Researcher: The surface this minibinder covers is a largely nonpolar stretch of helices, edged by loops and charged side chains, on a putative resolvase from Actinomycetes.

The target sequence is: MKLSEWARRNGVHYQTAWQWARDGKMPVPVIKTATGRYLVLEQQAVPPGRAVAYCRVSSADQSNDLERQAGRVVTAATGMGLVVAEVVTEVGSGLNDKRPKLARLLRDATVTTIVVEHRDRLTRFGLEHLTAALEAAGRRIVIIDEEGVDDDLVRDMTEVLTSFCARLYGRRSAARRAKAALRAAGEAA

The 66-residue starting binder is: SMEEERRQRKIAEVRGNIEFLKKVIRALRMLLRHASDEELARDIRRLIAQAQDYLRAYQEMLARLQ

Computed backbone of the complex, before any changes:
């Protein structure tokens, strides 16, 4: 806040506030800029940040589920007293890093709260590390359904297994070989 | 009650995912034995670690639900 604005709000002549700032007698913290002006560090809550809802499905044929997620997340966030500034929807696997909309939100320091339906909507890997990194910057993840289960897990893991089988055996038989590997692993005789 | 029924459905779903992840980890370990390409082997080991993290998270979730 400008010193002149603080002075006006508190019924203090600007010259008096300036003398207090110069002499270190202000009743609130101030800083002196490189140009010699004083800025008041008012004891406000954390500077305004944005709460953003993030919704994700693994494939485009699940796009109707994005609307359901958005409705659930916005309703729950509102019930918690959060104002959702934006709803971001994305099609992309929770197992890969090709999620440019999530990456944009993570790079945007003005987004201080990311609200998701359950943990797997945000990432299937490294949630603890992501959460810790955000918390170190004063940012947080809010999960509205901590006990939520992602229907996409089987599909996502099967697709990755198919990808590895394609690299081992060739694409033509990869899906069949991935299913056979899962069957053999479950039926080890 | 409705809340208890919802809780029991979540427990069954979480248990199903736990068993599936165990199968995925075993399947990946079998594929790893056949990987002669070091890059592929590294990618398989990375996914095993990811699957183990998911398995741990679902096991903790199951403990909270019970």
């Amino acid at each position: 806040m400008k010193l002149s604005e603080w002075a006006r709000r508190n019924g203090v002549h600007y010259q008096t506030a300036w003398q207090w700032a110069r002499d270190g007698k202000m009743p609130v913290p101030v800083i002196k800029t490189a140009t010699g002006r004083y800025l008041v560090l008012e004891q406000q809550a954390v500077p305004p940040g944005r709460a953003v809802a993030y919704c994700r499905v693994s494939s485009a044929d699940q796009s109707n589920d994005l609307e359901r997620q958005a409705g659930r997340v916005v309703t729950a966030a509102t019930g918690m007293g959060l104002v959702v500034a934006e709803v971001v929807t994305e099609v992309g696997s929770g197992l890969n890093d090709k999620r440019p909309k999530l990456a944009r939100l993570l790079r945007d320091a003005t987004v201080t709260t990311i609200v998701v339906e359950h943990r797997d909507r945000l990432t299937r890997f490294g949630l603890e590390h992501l959460t810790a990194a955000l918390e170190a910057a004063g940012r947080r993840i809010v999960i509205i359904d901590e006990e939520g289960v992602d229907d996409d897990l089987v599909r996502d893991m099967t697709e990755v297994l198919t990808s590895f089988c394609a690299r081992l055996y060739g694409r033509r038989s990869a899906a069949r070989r991935a299913k056979a590997a899962l069957r053999a692993a479950g039926e080890a005789a | 009650s409705m809340e208890e029924e919802r809780r029991q459905r979540k427990i069954a779903e979480v248990r199903g995912n736990i068993e599936f992840l165990k199968k995925v980890i075993r399947a990946l370990r079998m594929l790893l034995r056949h990987a002669s390409d070091e890059e592929l082997a590294r990618d398989i080991r990375r996914l095993i670690a990811q699957a183990q993290d998911y398995l741990r998270a679902y096991q903790e979730m199951l403990a909270r639900l019970q």

Modeller: Every structure and outcome here is computed, and no affinity is measured. Each variant is compared with the template, the best design so far. Residues numbered up to 66 in this discussion are the binder's, and higher numbers are the target's.

Researcher: Asp53, on the binder's second helix, only grazes target Phe125. What does D53M do?

Modeller: Predicted affinity decreases. The binder cannot be placed with confidence, so there are no contacts to explain why.

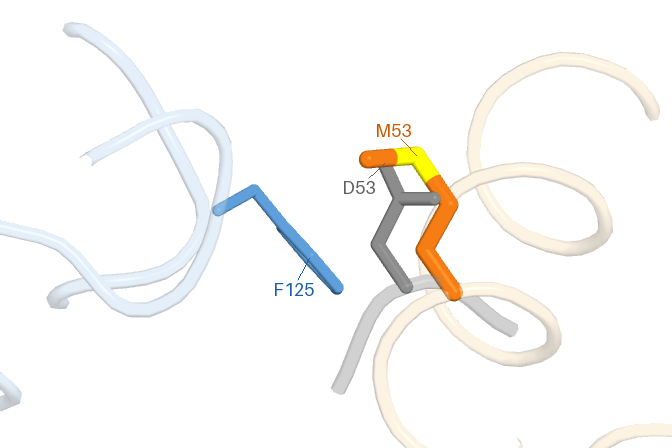
D53M beside target Phe125, with the old side chain gray, the new one orange and the target's residues blue. In every panel, a dashed line is a polar contact in that particular model; the text follows the consensus of the predictions, so the two can differ.

Researcher: On the first helix, Glu13 just brushes target Val149. What about E13A?

Modeller: Predicted affinity increases, and E13A enters the template. Ala13 rests against Val149, while binder Leu31 gains target Leu161. Removing a negative charge beside an acidic target loop may help.

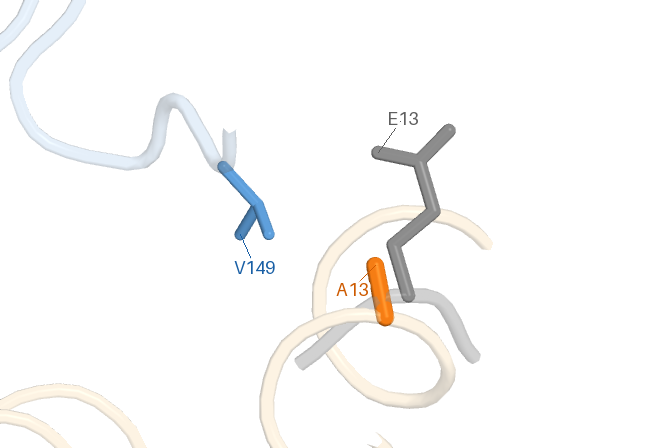
E13A with target Val149.

Researcher: Phe20, also on the first helix, lies against target Val154, Met157 and Leu182. How does F20D fare?

Modeller: Predicted affinity is about unchanged, and the template keeps Phe20. Aspartate retains only Val154, while binder Ala27 picks up Leu182. The contacts do not explain why losing the ring costs so little.

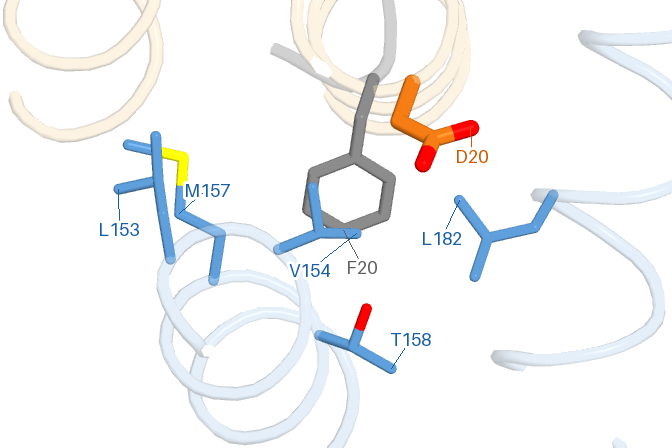
F20D with target Val154, Met157 and Leu182.

Researcher: Further along that helix, Leu31 meets target Leu161, Cys165 and Leu168. What happens with L31W?

Modeller: It decreases predicted affinity, and no reliable binding arrangement emerges. Tryptophan may be too bulky for the space leucine fills against this target helix.

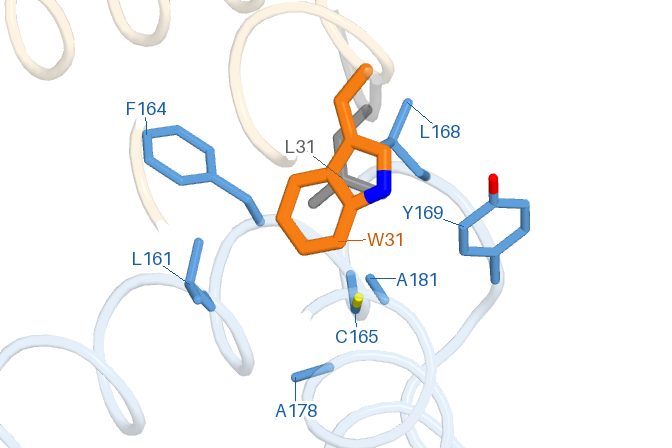
L31W with target Leu161, Phe164, Cys165 and Leu168.

Researcher: A turn away, Ala27 touches target Leu161 and Ala181. What does A27V give?

Modeller: Predicted affinity holds roughly steady, so Ala27 stays. Valine keeps both partners and adds Leu182, but binder Lys10 loses Glu147 and Leu31 loses Leu161. A somewhat larger nonpolar group seems to fit, without net benefit.

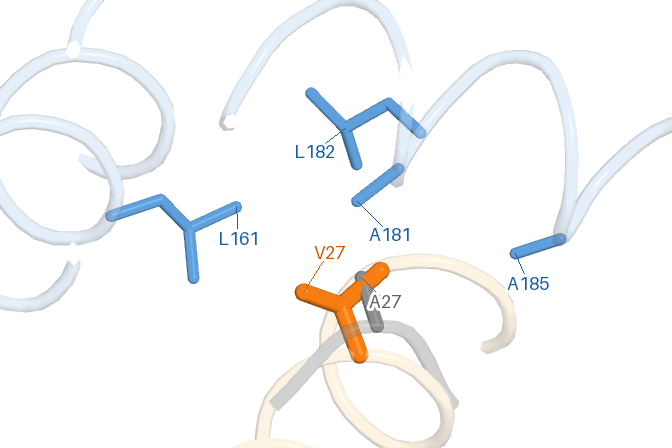
A27V with target Leu161, Ala181 and Leu182.

Researcher: And A27G, which removes the methyl group facing Leu161 and Ala181?

Modeller: Predicted affinity decreases sharply, and the binder's placement becomes uncertain. Glycine probably leaves a gap at the interface, and its flexibility may also loosen the helix.

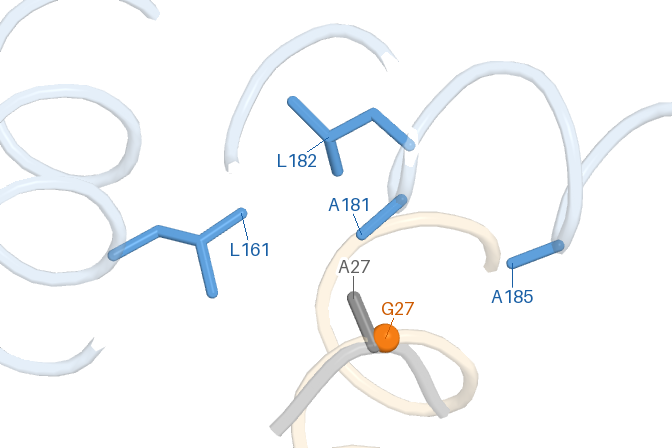
A27G with target Leu161, Ala181 and Leu182.

Researcher: Leu40, on the second helix, contacts target Phe164, Arg167 and Leu168. How does L40M compare?

Modeller: There is a decrease in predicted affinity. Methionine keeps Arg167 and Leu168 but loses Phe164, and binder Leu31 parts from Leu161. Branched leucine may fit the aromatic ring better than a flexible, unbranched chain does.

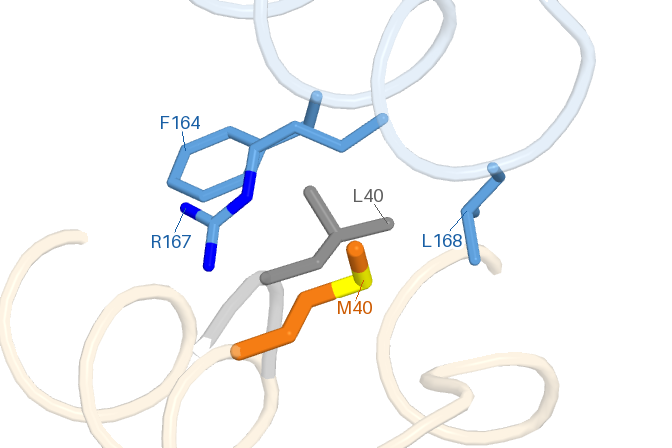
L40M with target Phe164, Arg167 and Leu168.

Researcher: Nearby Asp43 touches target Phe164 and forms a salt bridge with Arg167. What follows from D43K?

Modeller: Predicted affinity decreases, with no dependable model of the complex. The charge reversal likely replaces attraction to Arg167 with repulsion.

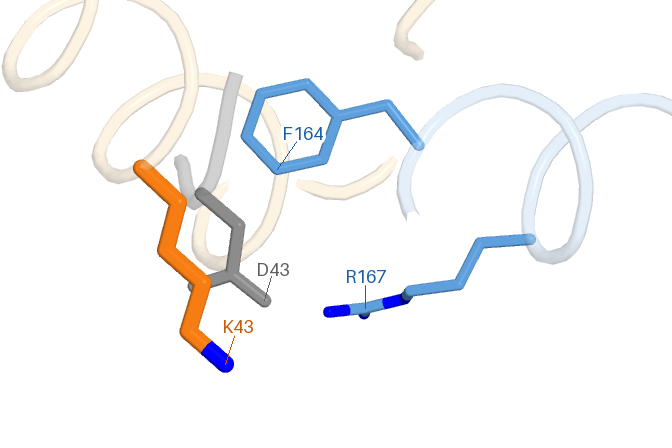
D43K with target Phe164 and Arg167.

Researcher: Ala57, later in the second helix, scarcely reaches target Arg119. What about A57Y?

Modeller: Predicted affinity increases greatly, and A57Y joins E13A in the template. Tyr57 lies against Arg119, plausibly because a broad ring suits arginine's long chain and flat, charged tip. Elsewhere, binder Phe20 gains Leu153 and Leu47 gains Phe125, while Ala13 loses Val149 and Leu31 loses Leu161.

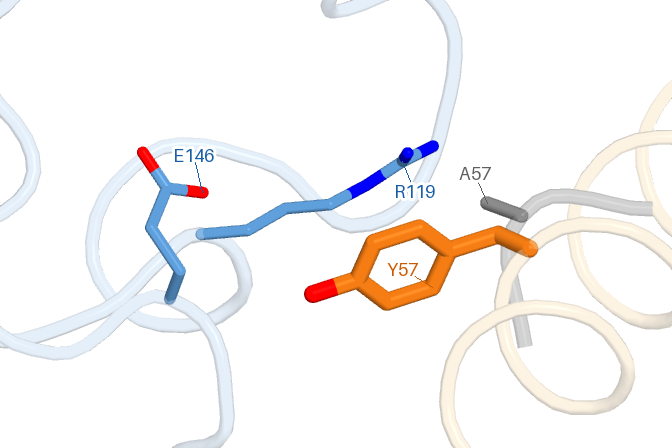
A57Y with target Arg119 and Glu146.

Researcher: In this template, Lys23 on the first helix runs along target Leu182, Ala185 and Gly186. What does K23A do?

Modeller: The mutation decreases predicted affinity. Alanine reaches only Ala185, which suggests that lysine's long hydrocarbon stem provides useful packing.

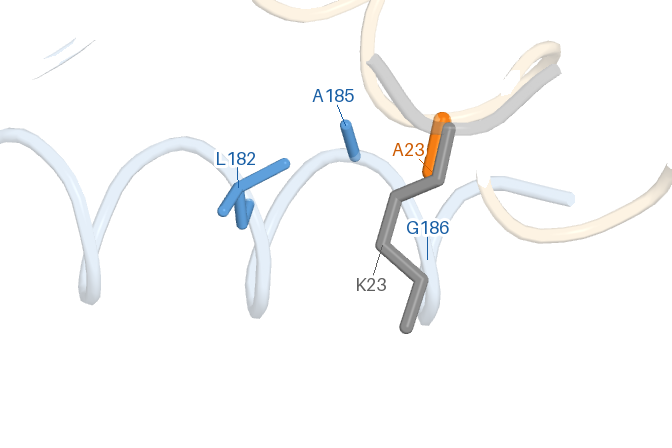
K23A with target Leu182, Ala185 and Gly186.

Researcher: Lys10, early in that helix, touches Glu147 in a target loop. How does K10Y turn out?

Modeller: Predicted affinity decreases steeply. Tyr10 hydrogen-bonds to the Glu147 backbone and contacts Glu147, Gly148 and Val149, and binder Ala27 gains Leu161. However, binder Met61 and Leu65 lose Glu147, and Tyr54 loses its hydrogen bond to Arg124. The ring may win its local contacts at the expense of the second helix.

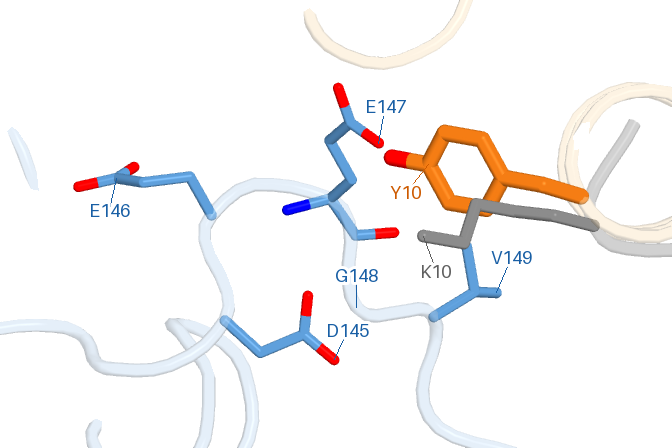
K10Y with target Glu147, Gly148 and Val149.

Researcher: Binder Phe20 now touches target Leu153, Val154, Met157 and Leu182. What is the result of F20E?

Modeller: A large decrease in predicted affinity. Glutamate keeps only Val154. Binder Asn17, Leu47 and Leu65 also lose contacts, though Leu21, Leu31 and Ala51 gain some. A charge on this nonpolar patch is a tempting explanation, but aspartate is tolerated in an earlier template. The difference could lie in side-chain length or in the template, and the contacts do not settle it.

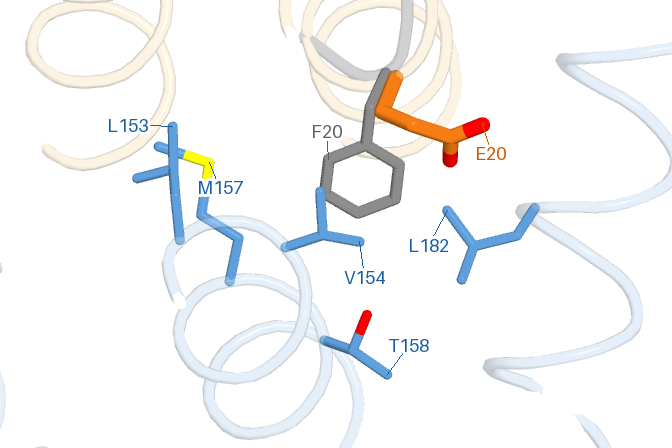
F20E with target Leu153, Val154, Met157 and Leu182.

Researcher: Met30, on the first helix, rests on target Ala185. And with M30F?

Modeller: Predicted affinity decreases. Phenylalanine gives up Ala185 and only skims target Tyr169. The rigid ring perhaps cannot follow the surface as methionine does.

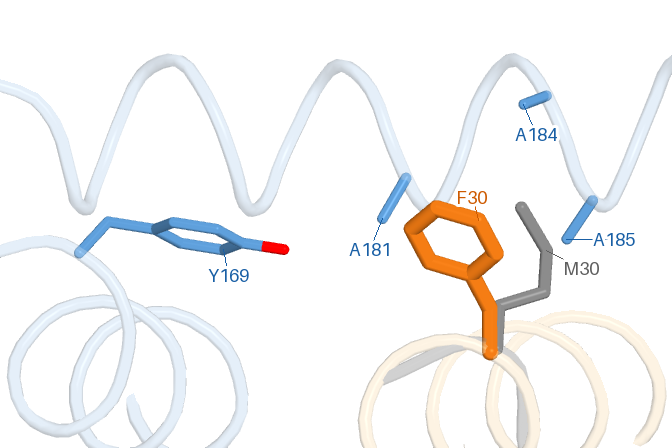
M30F with target Tyr169, Ala184 and Ala185.

Researcher: Binder Ala27 currently sits against target Ala181 and Leu182. What does A27S change?

Modeller: It strongly decreases predicted affinity. Serine keeps Ala181 and hydrogen-bonds to its backbone, but loses Leu182, while binder Met30 loses Ala185. Taken with valine and glycine, this suggests that the site prefers a compact nonpolar side chain.

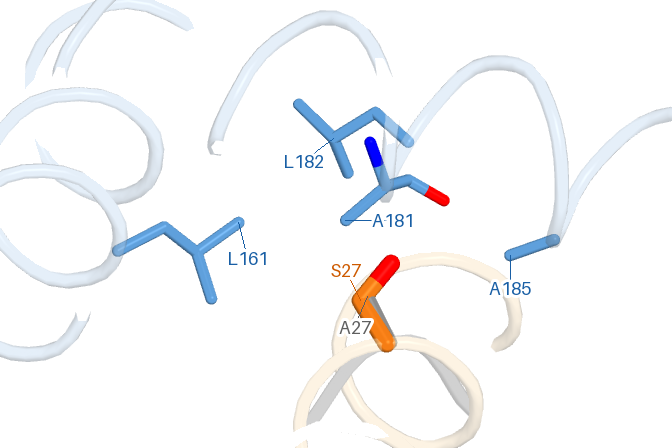
A27S with target Ala181, Leu182 and Ala185.

Researcher: Binder Leu40 still contacts target Phe164, Arg167 and Leu168. How about L40Q?

Modeller: Predicted affinity decreases by a wide margin. Glutamine retains only Leu168, binder Leu28 and Asp43 lose Phe164, and Leu47 loses Phe125. As with methionine, packing around Phe164 suffers, and a polar amide probably adds to the cost.

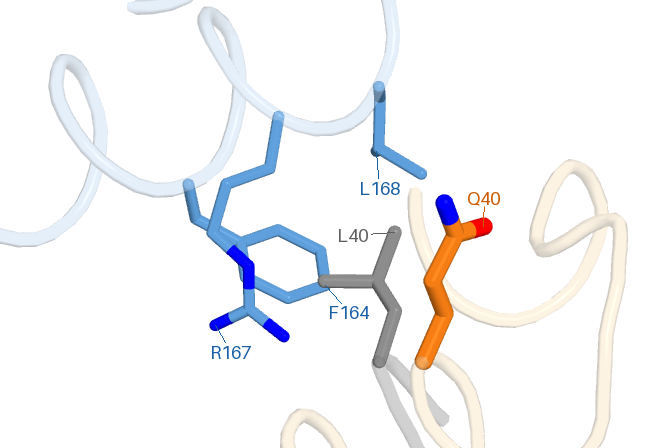
L40Q with target Phe164, Arg167 and Leu168.

Researcher: Tyr54, on the second helix, hydrogen-bonds to target Asp120 and Arg124 and nestles against them, Phe125 and Leu153. What does Y54F do?

Modeller: It brings a large decrease in predicted affinity. Phenylalanine makes only a glancing contact with Asp120, although binder Ala13 regains Val149. Since only the hydroxyl is removed, its hydrogen bonds likely hold the whole ring in place.

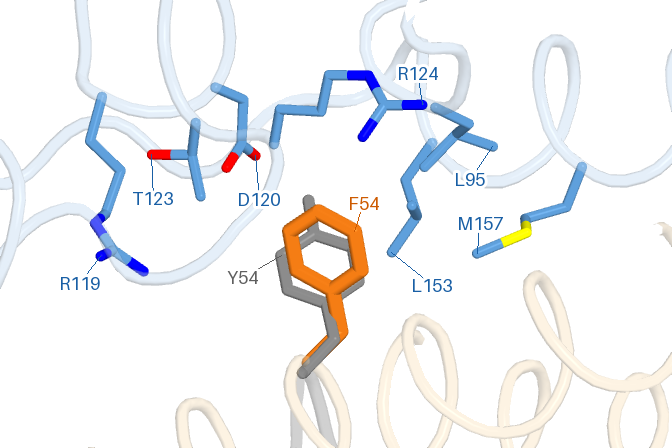
Y54F with target Asp120, Arg124 and Leu153.

Researcher: On the same helix, Leu47 touches target Phe125, Val160 and Phe164. What happens with L47F?

Modeller: This variant increases predicted affinity and becomes the template. Phe47 keeps those partners and also reaches Leu95 and Met157, while binder Leu21 and Tyr54 both gain Met157. The larger ring appears to fill a nonpolar hollow that leucine only partly occupies.

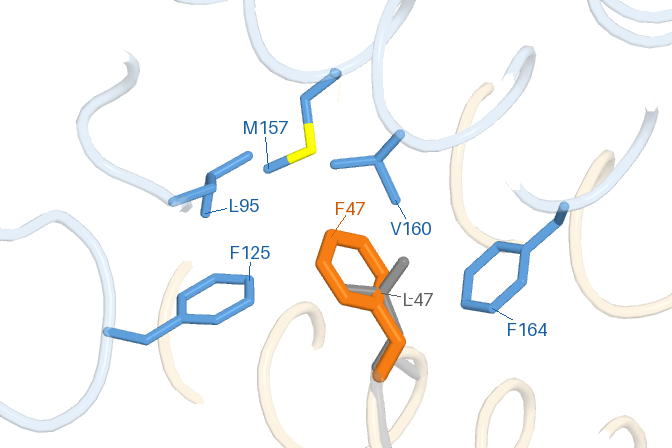
L47F with target Leu95, Phe125, Met157, Val160 and Phe164.

Researcher: Binder Tyr54 keeps its hydrogen bonds to Asp120 and Arg124, and now touches Met157 as well as Phe125 and Leu153. What about Y54M?

Modeller: Predicted affinity decreases greatly. Methionine contacts Leu95, Arg124 and Met157 but makes neither hydrogen bond. Binder Phe47 loses Phe125 and Lys10 loses Glu147, while Met61 gains Val149. As with Y54F, a nonpolar side chain seems unable to replace tyrosine's polar anchoring.

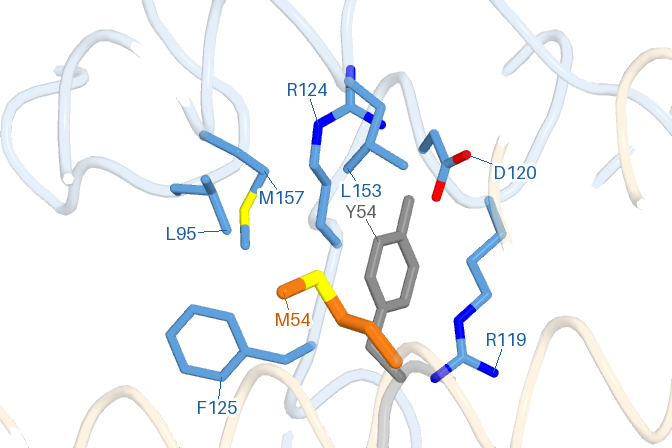
Y54M with target Leu95, Asp120, Arg124 and Met157.

Researcher: Which design ranks best overall?

Modeller: E13A/L47F/A57Y, whose predicted affinity is far above that of the start and whose interface is modelled with confidence.

Its sequence is: SMEEERRQRKIAAVRGNIEFLKKVIRALRMLLRHASDEELARDIRRFIAQAQDYLRYYQEMLARLQ

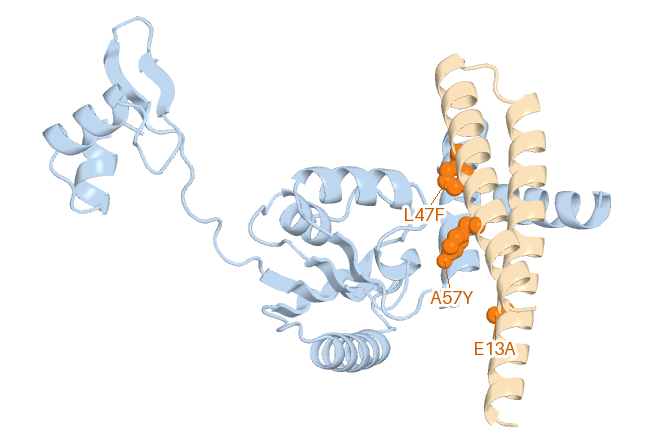
The whole final complex, with the target pale blue, the binder pale orange and the side chains of E13A/L47F/A57Y as orange spheres.

Researcher: So what does this target want from a binder?

Modeller: The predictions favor a nonpolar face spread over two helices, covering target Leu153, Met157, Leu161 and Phe164. On the second helix, that means phenylalanine at 47 and leucine at 40. Polar groups flank them: Tyr54 hydrogen-bonds to target Asp120 and Arg124, Tyr57 lies against Arg119, and Asp43 pairs with Arg167.

On the first helix, they favor alanine at 13, alanine or valine at 27, leucine at 31, and the long, flexible chains of Lys10, Lys23 and Met30. Phe20 covers a broad nonpolar patch, though the evidence for needing it is mixed.

They disfavor removing the hydroxyl at 54, reversing the charge at 43, shortening Lys23, glycine or serine at 27, glutamate at 20, glutamine or methionine at 40, and methionine at 53. Aromatic bulk depends on the site: the rings introduced at 47 and 57 increase predicted affinity, while those at 10, 30 and 31 decrease it.